The target is the Ycf35 protein from Cyanophyceae.

Target sequence: MSHFTTVRLELKNRAVLKATLEQLGFTVALDAAVRGYKGETTRADLVVRRPGGYDIGFRRVGDHLEMVADFWGVGSSAERLLAPIRQRYARNVLIETAAAQGFTVESEQVGEAGEVRVVIARWA

Starting antibody Fv, numbered sequentially along each chain: VH: EVQLLESGGGLVQPGGSLRLSCAASGITFEDYDWLYWVRQAPGKGLEWIGSIVDDGGSKTYYADSAKGRFTISRDNSKNTLYLQMNSLRAEDTAVYYCARYLIEDYEEYWLWGQGTLVTVSS VL: DIQMTQSPSSLSASVGDRVTITCQASESVDFDELAWYQQKPGKAPKLLIYRNSNLASGVPSRFSGSGSGTDFTLTISSLQPEDFATYYCQQYNGFTFSILTFGGGTKVEIK

A model of the two together, with the target as the first chain:
């Protein structure tokens, strides 16, 4: 019986996700095995490597990404794991979009519910 | 029985060099294992010095107090972690521990060696 | 870098007392990945609690951890003579493990 669980994500941009993971300080392997319980593995496009195993994988399924891990071995729920990832990902998408339109980021704030607010300005 | 054992400590003059070793027994060092050096000056708290992981090549991380003077390396075939210390100063006097994080059957373990004393003194 | 502020730096208590030690992180500790250690003179640190609230193997049930986010507490429900030691919290981010941060320590003395 596999101890891996998959969670469908609404995050679509793998490049932004990879950058997000790296900014959070993770070691990310590309196109690699996700390590699980007692040597069980599965494949993913992005793999967050963790000490002692119990990696976290992200892979494309159709037009969406899914996260795959043994969450008991990771020691966290999918929701708790995704919260900081989603927050940083949203910031990165917002900043990338703003930069493409000639704006710069002047400030950002994180609310108590984890929402991200970014103040942007157009160059004169 | 899983053990980490530090060695190579001793008395050294300021400006000198010393190489510490941490040998594992009962377990092997493998790629993607994180290994750590932590020191404790006499009567003081624990201070992280640096970390190493092998992930397609060694990646190392250092505390500011160690950058530019200390180098962490490892040899998985010998189950040994190393700390090369150069340009030693009196404030580097401490017991040096190696440590390793393990997960076994969903339980977490922080495995520590017993430490090796480094004394930097004229 | 996350800073860990541990308090108190020392305390004295009697056998049977409830002892509370706190650690406060400068940033939220992701996934409650905070450990508590006991260290006796001349010995390596011994793990008591991992992931904030999980008791390590062989550790008496009088030890417990609680808290979340930035605020964490180690509780000894009924202090025993063998609990004389210095206690440290340690932050270890479950994703990055590249940097470890320790609290300054709390020396517990038995009256």
């Amino acid at each position: 019986m596999s101890h891996f669980t998959t969670v469908r994500l609404e995050l679509k941009n793998r490049a932004v996700l990879k950058a997000t993971l790296e900014q959070l300080g993770f070691t990310v392997a590309l196109d690699a095995a996700v390590r699980g319980y007692k040597g069980e593995t599965t494949r993913a496009d992005l793999v967050v490597r963790r000490p002692g195993g119990y990696d976290i994988g992200f892979r494309r399924v159709g037009d969406h990404l899914e996260m795959v891990a043994d969450f008991w071995g990771v020691g966290s729920s999918a929701e708790r794991l995704l919260a900081p990832i989603r927050q940083r990902y949203a910031r990165n998408v917002l900043i990338e979009t703003a930069a493409a339109q000639g704006f710069t980021v002047e400030s950002e704030q994180v609310g108590e519910a984890g929402e991200v607010r970014v103040v942007i300005a157009r160059w004169a | 029985e899983v053990q980490l054992l530090e060695s190579g400590g001793g008395l050294v003059q300021p400006g000198g060099s010393l190489r510490l070793s941490c040998a594992a027994s009962g377990i092997t060092f493998e790629d993607y294992d994180w290994l750590y050096w932590v020191r404790q000056a006499p009567g003081k708290g624990l201070e992280w010095i640096g970390s190493i992981v092998d992930d397609g090549g060694s990646k190392t991380y250092y505390a500011d107090s160690a950058k530019g003077r200390f180098t962490i390396s490892r040899d998985n075939s010998k189950n040994t972690l190393y700390l090369q210390m150069n340009s030693l100063r009196a404030e580097d006097t401490a017991v040096y521990y190696c440590a390793r994080y393990l997960i076994e059957d969903y339980e977490e373990y922080w495995l520590w060696g017993q430490g090796t004393l480094v004394t930097v003194s004229s | 870098d996350i800073q860990m502020t541990q308090s108190p730096s020392s305390l004295s208590a009697s056998v049977g007392d409830r002892v509370t030690i706190t650690c406060q992180a400068s940033e939220s500790v992701d996934f409650d990945e905070l450990a508590w250690y006991q260290q006796k003179p001349g010995k390596a640190p011994k793990l008591l609690i991992y992931r904030n609230s999980n008791l390590a193997s062989g550790v008496p049930s009088r030890f417990s951890g609680s808290g979340s986010g930035t605020d964490f507490t180690l509780t000894i429900s009924s202090l025993q003579p063998e609990d004389f030691a210095t206690y440290y919290c340690q932050q270890y981010n479950g994703f990055t493990f590249s940097i470890l941060t320790f609290g300054g320590g709390t020396k517990v003395e038995i009256k």

All structures and outcomes here are computed, so "stronger" and "weaker" describe predictions rather than measured affinities.

## Step 1: Around the tyrosines

Do heavy-chain Y101L and I103Y with light-chain F95Y weaken the interaction? No, it is predicted to tighten, and this becomes the running best.

Heavy-chain L101 still rests on target P51, while the broader Y103 adds target G52 to the existing Y54 contact. Light-chain Y95 keeps target F26 but trades I56 and L81 for P84. Heavy-chain W34 also gains target T27, R49 and R50. Fuller coverage of this loop may help, though no single change can take the credit.

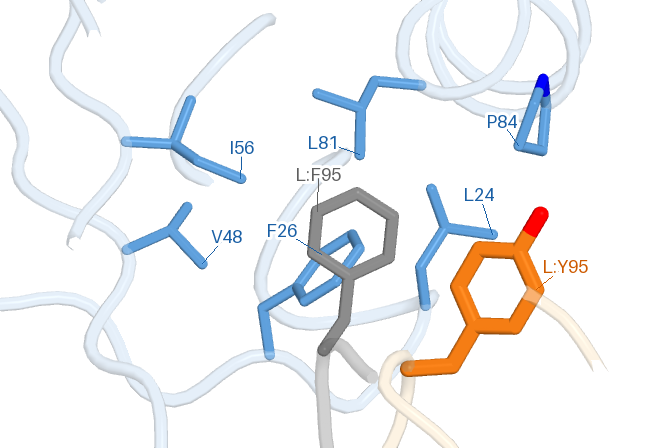
Light-chain F95Y near target F26, I56, L81 and P84, with the old side chain gray, the new one orange and target residues blue. The close-ups each come from a single predicted structure, whose polar contacts are dashed; a bond that most other predictions lack is treated as absent in the text.

## Step 2: Three aromatic positions

Can you tell whether heavy-chain Y32E and W34I with light-chain F97V make a weaker binder? Yes, the prediction is far weaker, with no reliable pose.

In the running best, heavy-chain Y32 lies against target T27, A29 and R49. Heavy-chain W34 and light-chain F97 both cover target R50 and P51. Flat rings suit proline and arginine surfaces, and losing three at once probably removes too much packing.

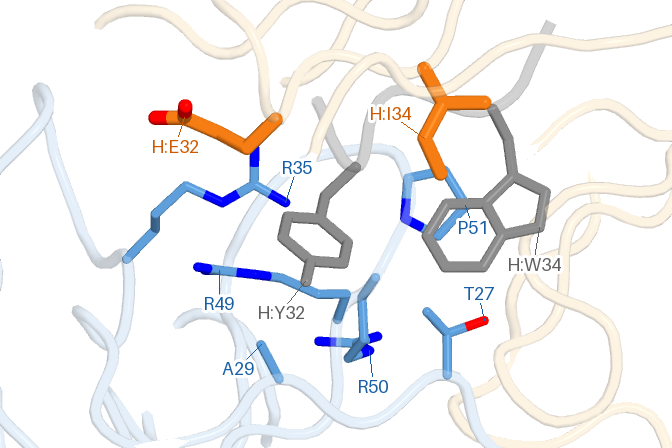
Heavy-chain Y32E and W34I near target T27, A29, R49, R50 and P51.

## Step 3: Moving hydroxyl groups

Would heavy-chain W34Y and Y103T with light-chain Y95F make a stronger or a weaker candidate? Neither; the modelled binding is about the same, and the running best stays.

Heavy-chain Y34 retains target R49, R50 and P51 and hydrogen-bonds to T27. Heavy-chain T103 loses target Y54 but bonds to the G52 backbone. Light-chain F95 adds target L24 and a backbone hydrogen bond with G25. Gains and losses may cancel.

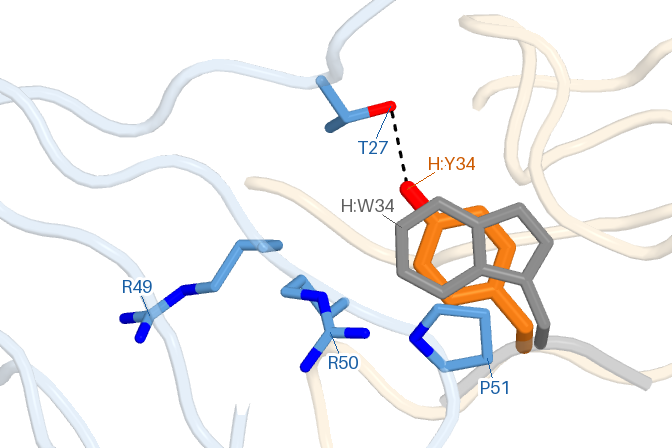
Heavy-chain W34Y beside target T27, R49, R50 and P51.

## Step 4: Glycine and phenylalanine

Do heavy-chain D105G and light-chain Y95F loosen the complex? No, it is predicted to be much tighter, and both enter the running best.

Heavy-chain G105 gives up the aspartate's packing on target Y37 but keeps the backbone hydrogen bond to Y54. Light-chain F95 adds target L24 to F26 and P84, a nonpolar patch suited to a ring without a hydroxyl. Glycine may ease the loop's fit or remove a poorly placed charge, but the two effects are not separated.

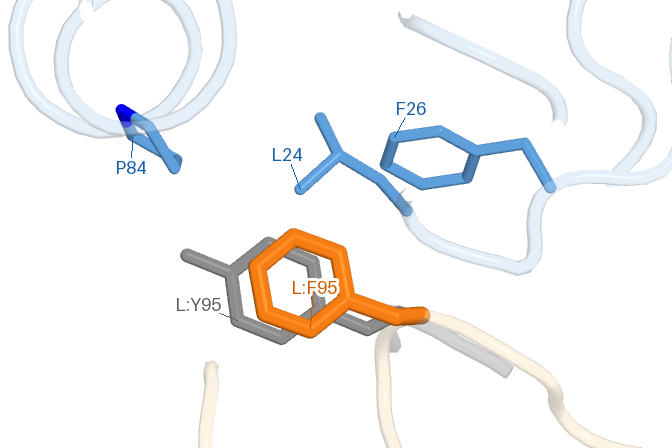
Light-chain Y95F beside target L24, F26 and P84.

## Step 5: Both third loops

Might heavy-chain Y103I and G105D with light-chain F97L give a weaker binder? Yes, a much weaker one is predicted.

Heavy-chain I103 still meets target G52 and Y54, and D105 regains Y37. Light-chain L97 leaves target R50 and P51 and only grazes G25. That loss could matter, as could the returning aspartate, despite its extra contact.

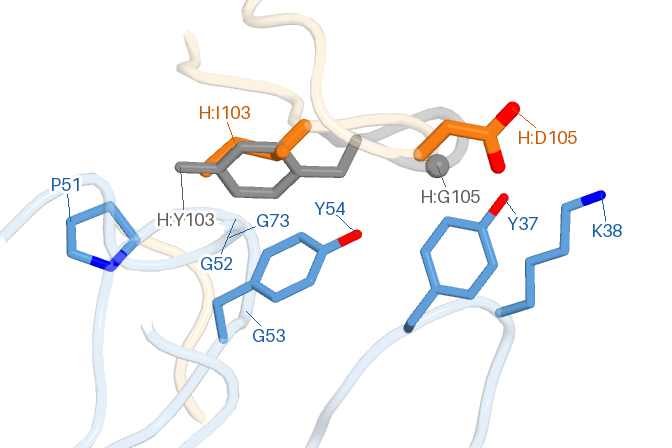
Heavy-chain Y103I and G105D near target Y37, G52 and Y54.

## Step 6: Serine and alanine

Is a variant with heavy-chain D54S and light-chain F97A a stronger or a weaker candidate? Neither, by prediction, so neither change is kept.

Heavy-chain position 54 has no lasting target contact either way. Light-chain A97 keeps target P51 but loses R50, while light-chain G94 gains a backbone hydrogen bond to that arginine. Heavy-chain W34 loses target R49 and R50. The ring at 97 appears dispensable here, so its loss alone is an unconvincing explanation for step 5.

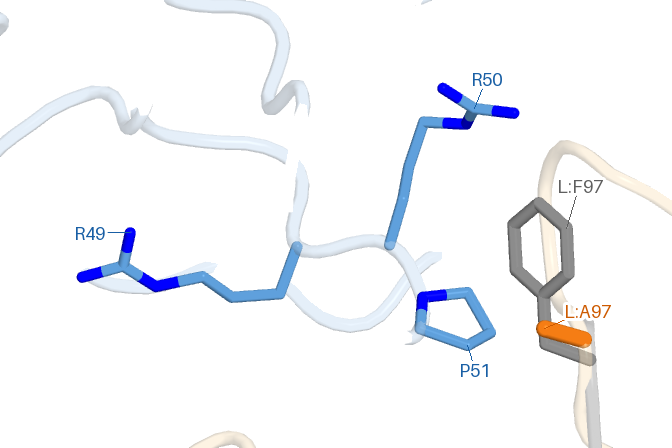
Light-chain F97A near target R49, R50 and P51.

## Step 7: Histidine and leucine

Do heavy-chain Y106H and light-chain F95L weaken the interaction? Yes, the computed weakening is large.

Heavy-chain Y106 hydrogen-bonds to target H3 and D70 and nestles among Y37, Y54, W72 and G73. The shorter histidine keeps the contacts with target Y37, Y54 and W72 but neither bond. Light-chain L95 holds only target F26, losing L24 and P84. Both sites are less well filled, and either could explain the drop.

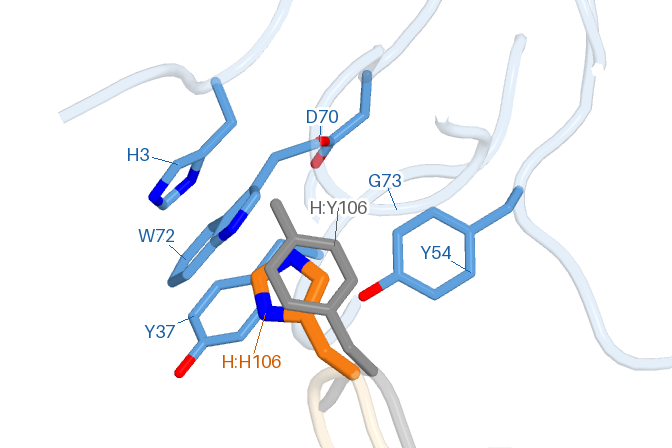
Heavy-chain Y106H among target H3, Y37, Y54, D70, W72 and G73.

## Step 8: Threonine and leucine

Would you expect heavy-chain G105T and light-chain R51L to make a weaker binder? Yes, the model makes it far weaker.

Heavy-chain T105 loses the backbone bond to target Y54. Light-chain L51 avoids the arginine's like-charge encounter with target R50, but forfeits its bond to the G73 backbone. The pose shifts, and heavy-chain Y106 loses target Y54 and its bond to H3. New contacts elsewhere evidently do not compensate. A branched threonine may not fit where glycine does.

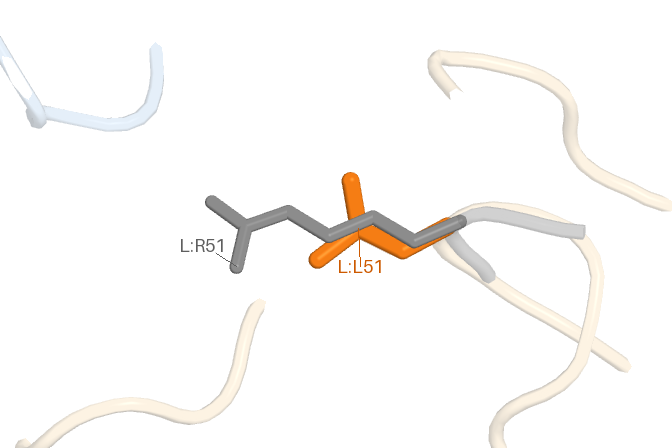
Light-chain R51L, with the old binder laid onto the new pose and no target residue close enough to draw.

## Step 9: Arginines and rings

Would heavy-chain W34R and Y106I with light-chain R51Y be a stronger or a weaker candidate? Far weaker, the prediction suggests, and no pose is dependable.

Heavy-chain R34 would bring positive charge toward target R49 and R50. Heavy-chain I106 cannot reproduce the tyrosine's hydrogen bonds, and light-chain Y51 replaces a donor to the target G73 backbone. Any of these could contribute.

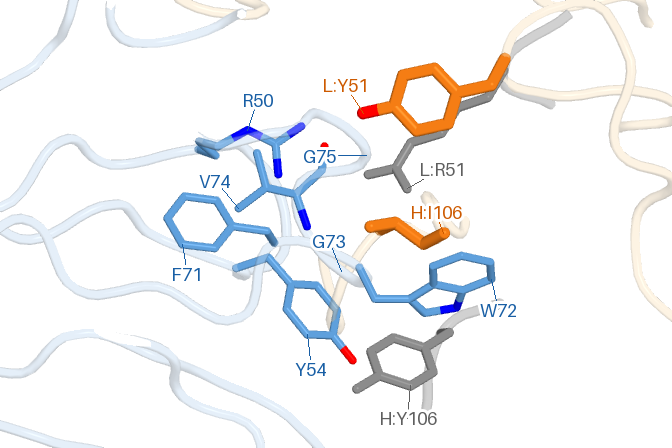
Heavy-chain Y106I and light-chain R51Y, laid onto the earlier pose near target R50, Y54, W72 and G73.

## Step 10: Polar side chains

Do heavy-chain D33E, Y103N and Y106E weaken the interaction? Yes, sharply, according to the prediction.

Heavy-chain E33 loses a faint contact with target R35, and N103 keeps Y54 but loses G52. Heavy-chain E106 bonds to target Y37 and touches W72, giving up H3, Y54, D70 and G73. A carboxylate seems a poor match for an aromatic pocket containing an aspartate.

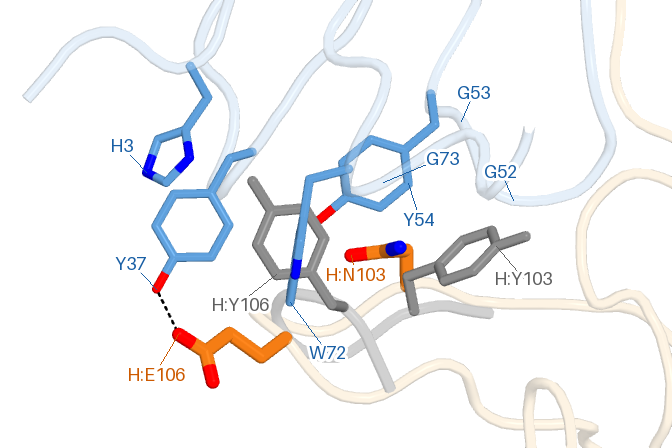
Heavy-chain Y106E and Y103N near target H3, Y37, G52, Y54 and W72.

## Step 11: Flexible chains and a charge reversal

Could heavy-chain W34Q with light-chain R51D and F95M make a weaker binder? Yes, a far weaker one is predicted, without a settled pose.

Glutamine removes the ring over target R50 and P51, and methionine the ring against L24, F26 and P84. Light-chain D51 might attract target R50, but cannot donate the side-chain hydrogen bond to G73. Any benefit from the reversed charge is hidden in this combination.

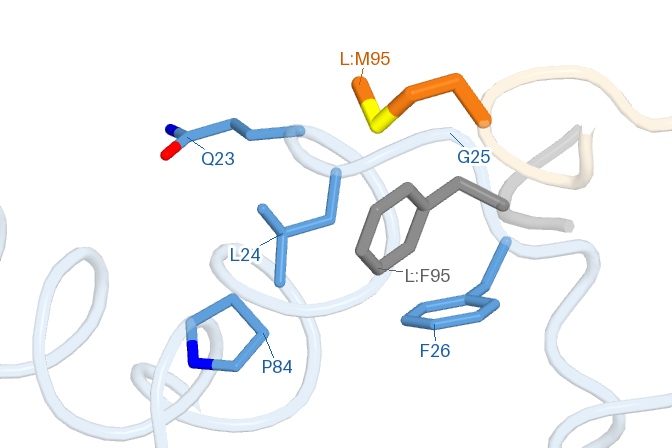
Light-chain F95M, laid onto the earlier pose near target L24, F26 and P84.

## Step 12: Two leucines and an asparagine

Do heavy-chain Y32L and Y106N with light-chain F95L give a stronger or a weaker candidate? The computation points to a much weaker one, with no trustworthy pose.

Heavy-chain L32 replaces the ring on target T27, A29 and R49. Asparagine at heavy-chain 106 is probably too short to span the pocket to target H3 and D70. As in step 7, this position and light-chain 95 change together, so their costs remain entangled.

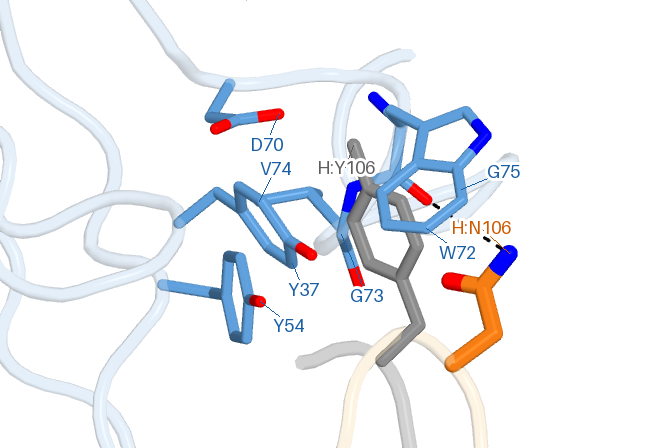
Heavy-chain Y106N near target Y37, Y54, D70 and W72.

## Step 13: Lysine and serine

Do heavy-chain Y103K and light-chain T96S weaken the interaction? No, the predicted interaction is essentially unaffected, and the running best stands.

Heavy-chain K103 still lies along target G52 and Y54. It bonds to the target P51 backbone, perhaps offsetting the nearby positive charge of R50. Light-chain S96 meets target G25 just as threonine does. Both positions appear to allow some variety.

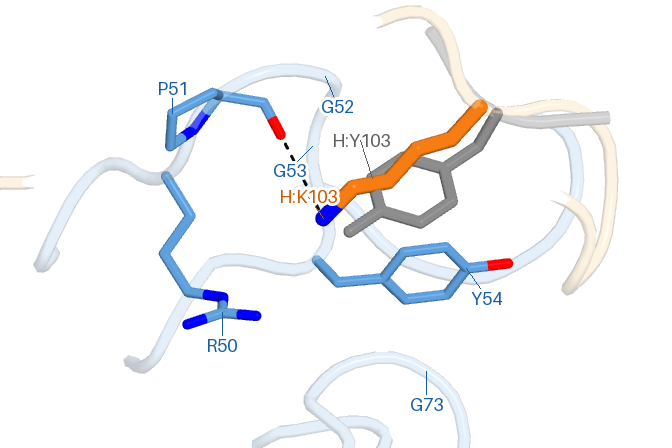
Heavy-chain Y103K near target R50, P51, G52 and Y54.

## Step 14: Three heavy-chain positions

Can you tell whether heavy-chain Y36K, Y103F and G105M make a weaker binder? Yes, it is predicted to be far weaker, and its placement is uncertain.

Heavy-chain Y36 only brushes target P51, but a lysine there might disturb the antibody's own packing. Phenylalanine at 103 is a mild change beside target G52 and Y54. Methionine adds bulk where glycine bonds to target Y54 through its backbone. The contacts cannot identify the cause.

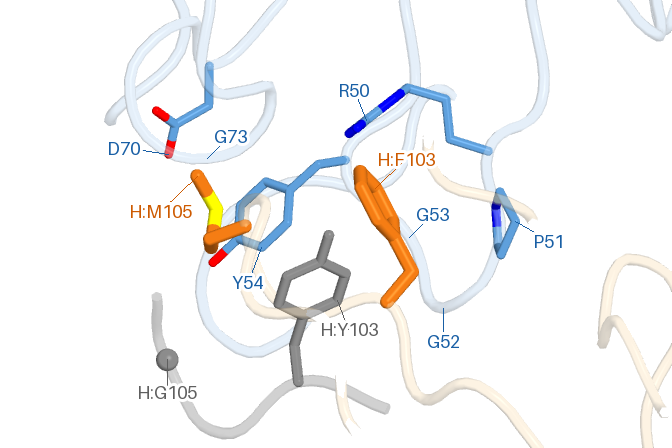
Heavy-chain Y103F and G105M, laid onto the earlier pose near target G52, Y54 and D70.

## Step 15: Valine, serine and aspartate

Would heavy-chain Y32V and D54S with light-chain N52D be a stronger or a weaker candidate? Stronger, the prediction says, and all three join the running best.

Heavy-chain V32 keeps target R49 and exchanges T27 and A29 for R35. Heavy-chain D55 leaves target T27 and forms a salt bridge with R49, perhaps given room by the smaller valine. Light-chain D30 gains a backbone hydrogen bond to target R80. Neither heavy-chain 54 nor light-chain 52 touches the target steadily, before or after, so contacts do not explain their part.

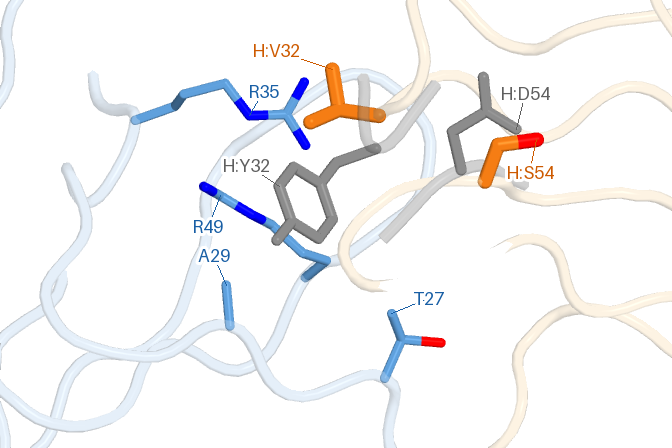
Heavy-chain Y32V and D54S near target T27, A29, R35 and R49.

## Step 16: Tryptophan and serine

Do heavy-chain L101W and Y106S weaken the interaction? Yes, greatly in the prediction, which finds no convincing pose.

Tryptophan may crowd the spot where leucine meets target P51, although the starting design accommodates tyrosine there. Serine keeps a hydroxyl but lacks the ring that carries it past target Y37, Y54 and W72 to H3 and D70.

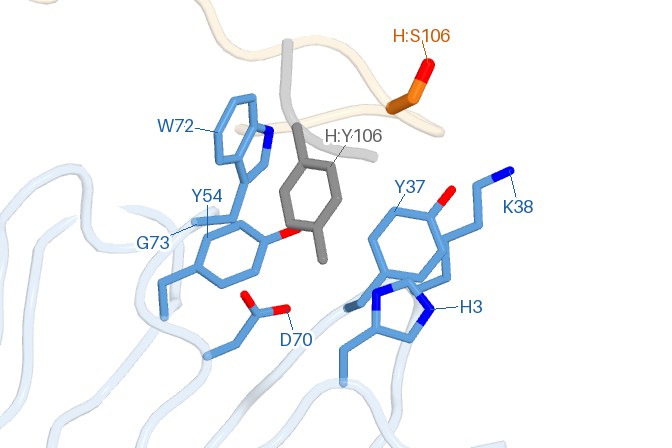
Heavy-chain Y106S, laid onto the earlier pose among target H3, Y37, Y54, D70 and W72.

## Step 17: Nonpolar side chains

Might heavy-chain D55F and Y106L make a weaker binder? Yes, the modelled binder is much weaker and has no reliable pose.

Heavy-chain F55 cannot form the salt bridge to target R49, and L106 cannot hydrogen-bond to target H3 or D70. Nonpolar packing apparently fails to replace these polar pairings.

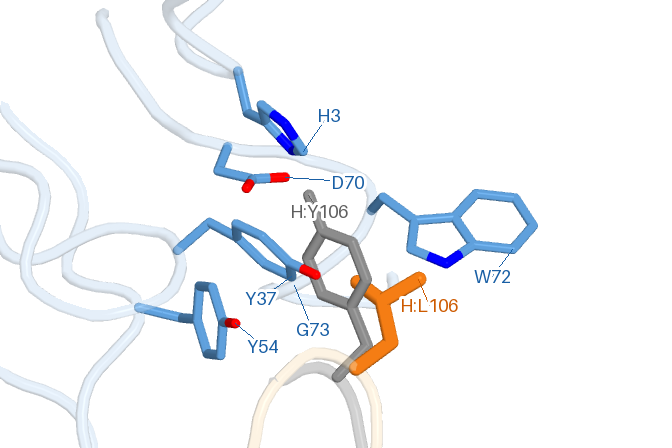
Heavy-chain Y106L, laid onto the earlier pose among target H3, Y37, Y54, D70 and W72.

## What the predictions favor

The best design comes from step 15, with a confidently modelled interface and far stronger predicted binding than the start. It carries heavy-chain Y32V, D54S, Y101L, I103Y and D105G, plus light-chain N52D; light-chain 95 is back to phenylalanine.

Final sequence: VH: EVQLLESGGGLVQPGGSLRLSCAASGITFEDVDWLYWVRQAPGKGLEWIGSIVSDGGSKTYYADSAKGRFTISRDNSKNTLYLQMNSLRAEDTAVYYCARLLYEGYEEYWLWGQGTLVTVSS VL: DIQMTQSPSSLSASVGDRVTITCQASESVDFDELAWYQQKPGKAPKLLIYRDSNLASGVPSRFSGSGSGTDFTLTISSLQPEDFATYYCQQYNGFTFSILTFGGGTKVEIK

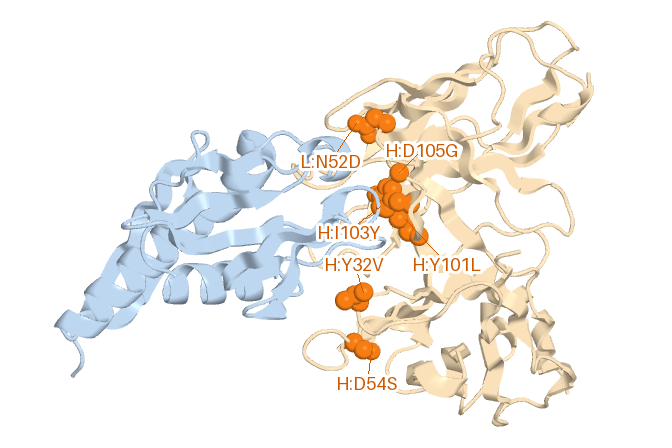
The final complex, with the target pale blue, the binder pale orange and side chains that differ from the start as orange spheres.

The predictions most consistently favor tyrosine at heavy-chain 106, filling the pocket of target Y37, Y54 and W72 and bonding to H3 and D70. Every variant replacing it fares far worse, though each carries other changes. Next door, they favor glycine at 105 over aspartate, threonine or methionine, with the same caveat.

Target R49, R50 and P51 suit an aromatic at heavy-chain 34, with heavy-chain L101 on the proline and D55 pairing with R49. Target L24, F26 and P84 suit a ring at light-chain 95, while light-chain F31 covers target F26, I56 and L81. Light-chain R51, bonding to the target backbone, appears worth keeping despite the like charge nearby.

There is more freedom at heavy-chain 32 and 103 and light-chain 96 and 97. The predictions argue against removing the rings at heavy-chain 34 and 106 or light-chain 95, and against assuming that an extra contact means tighter binding.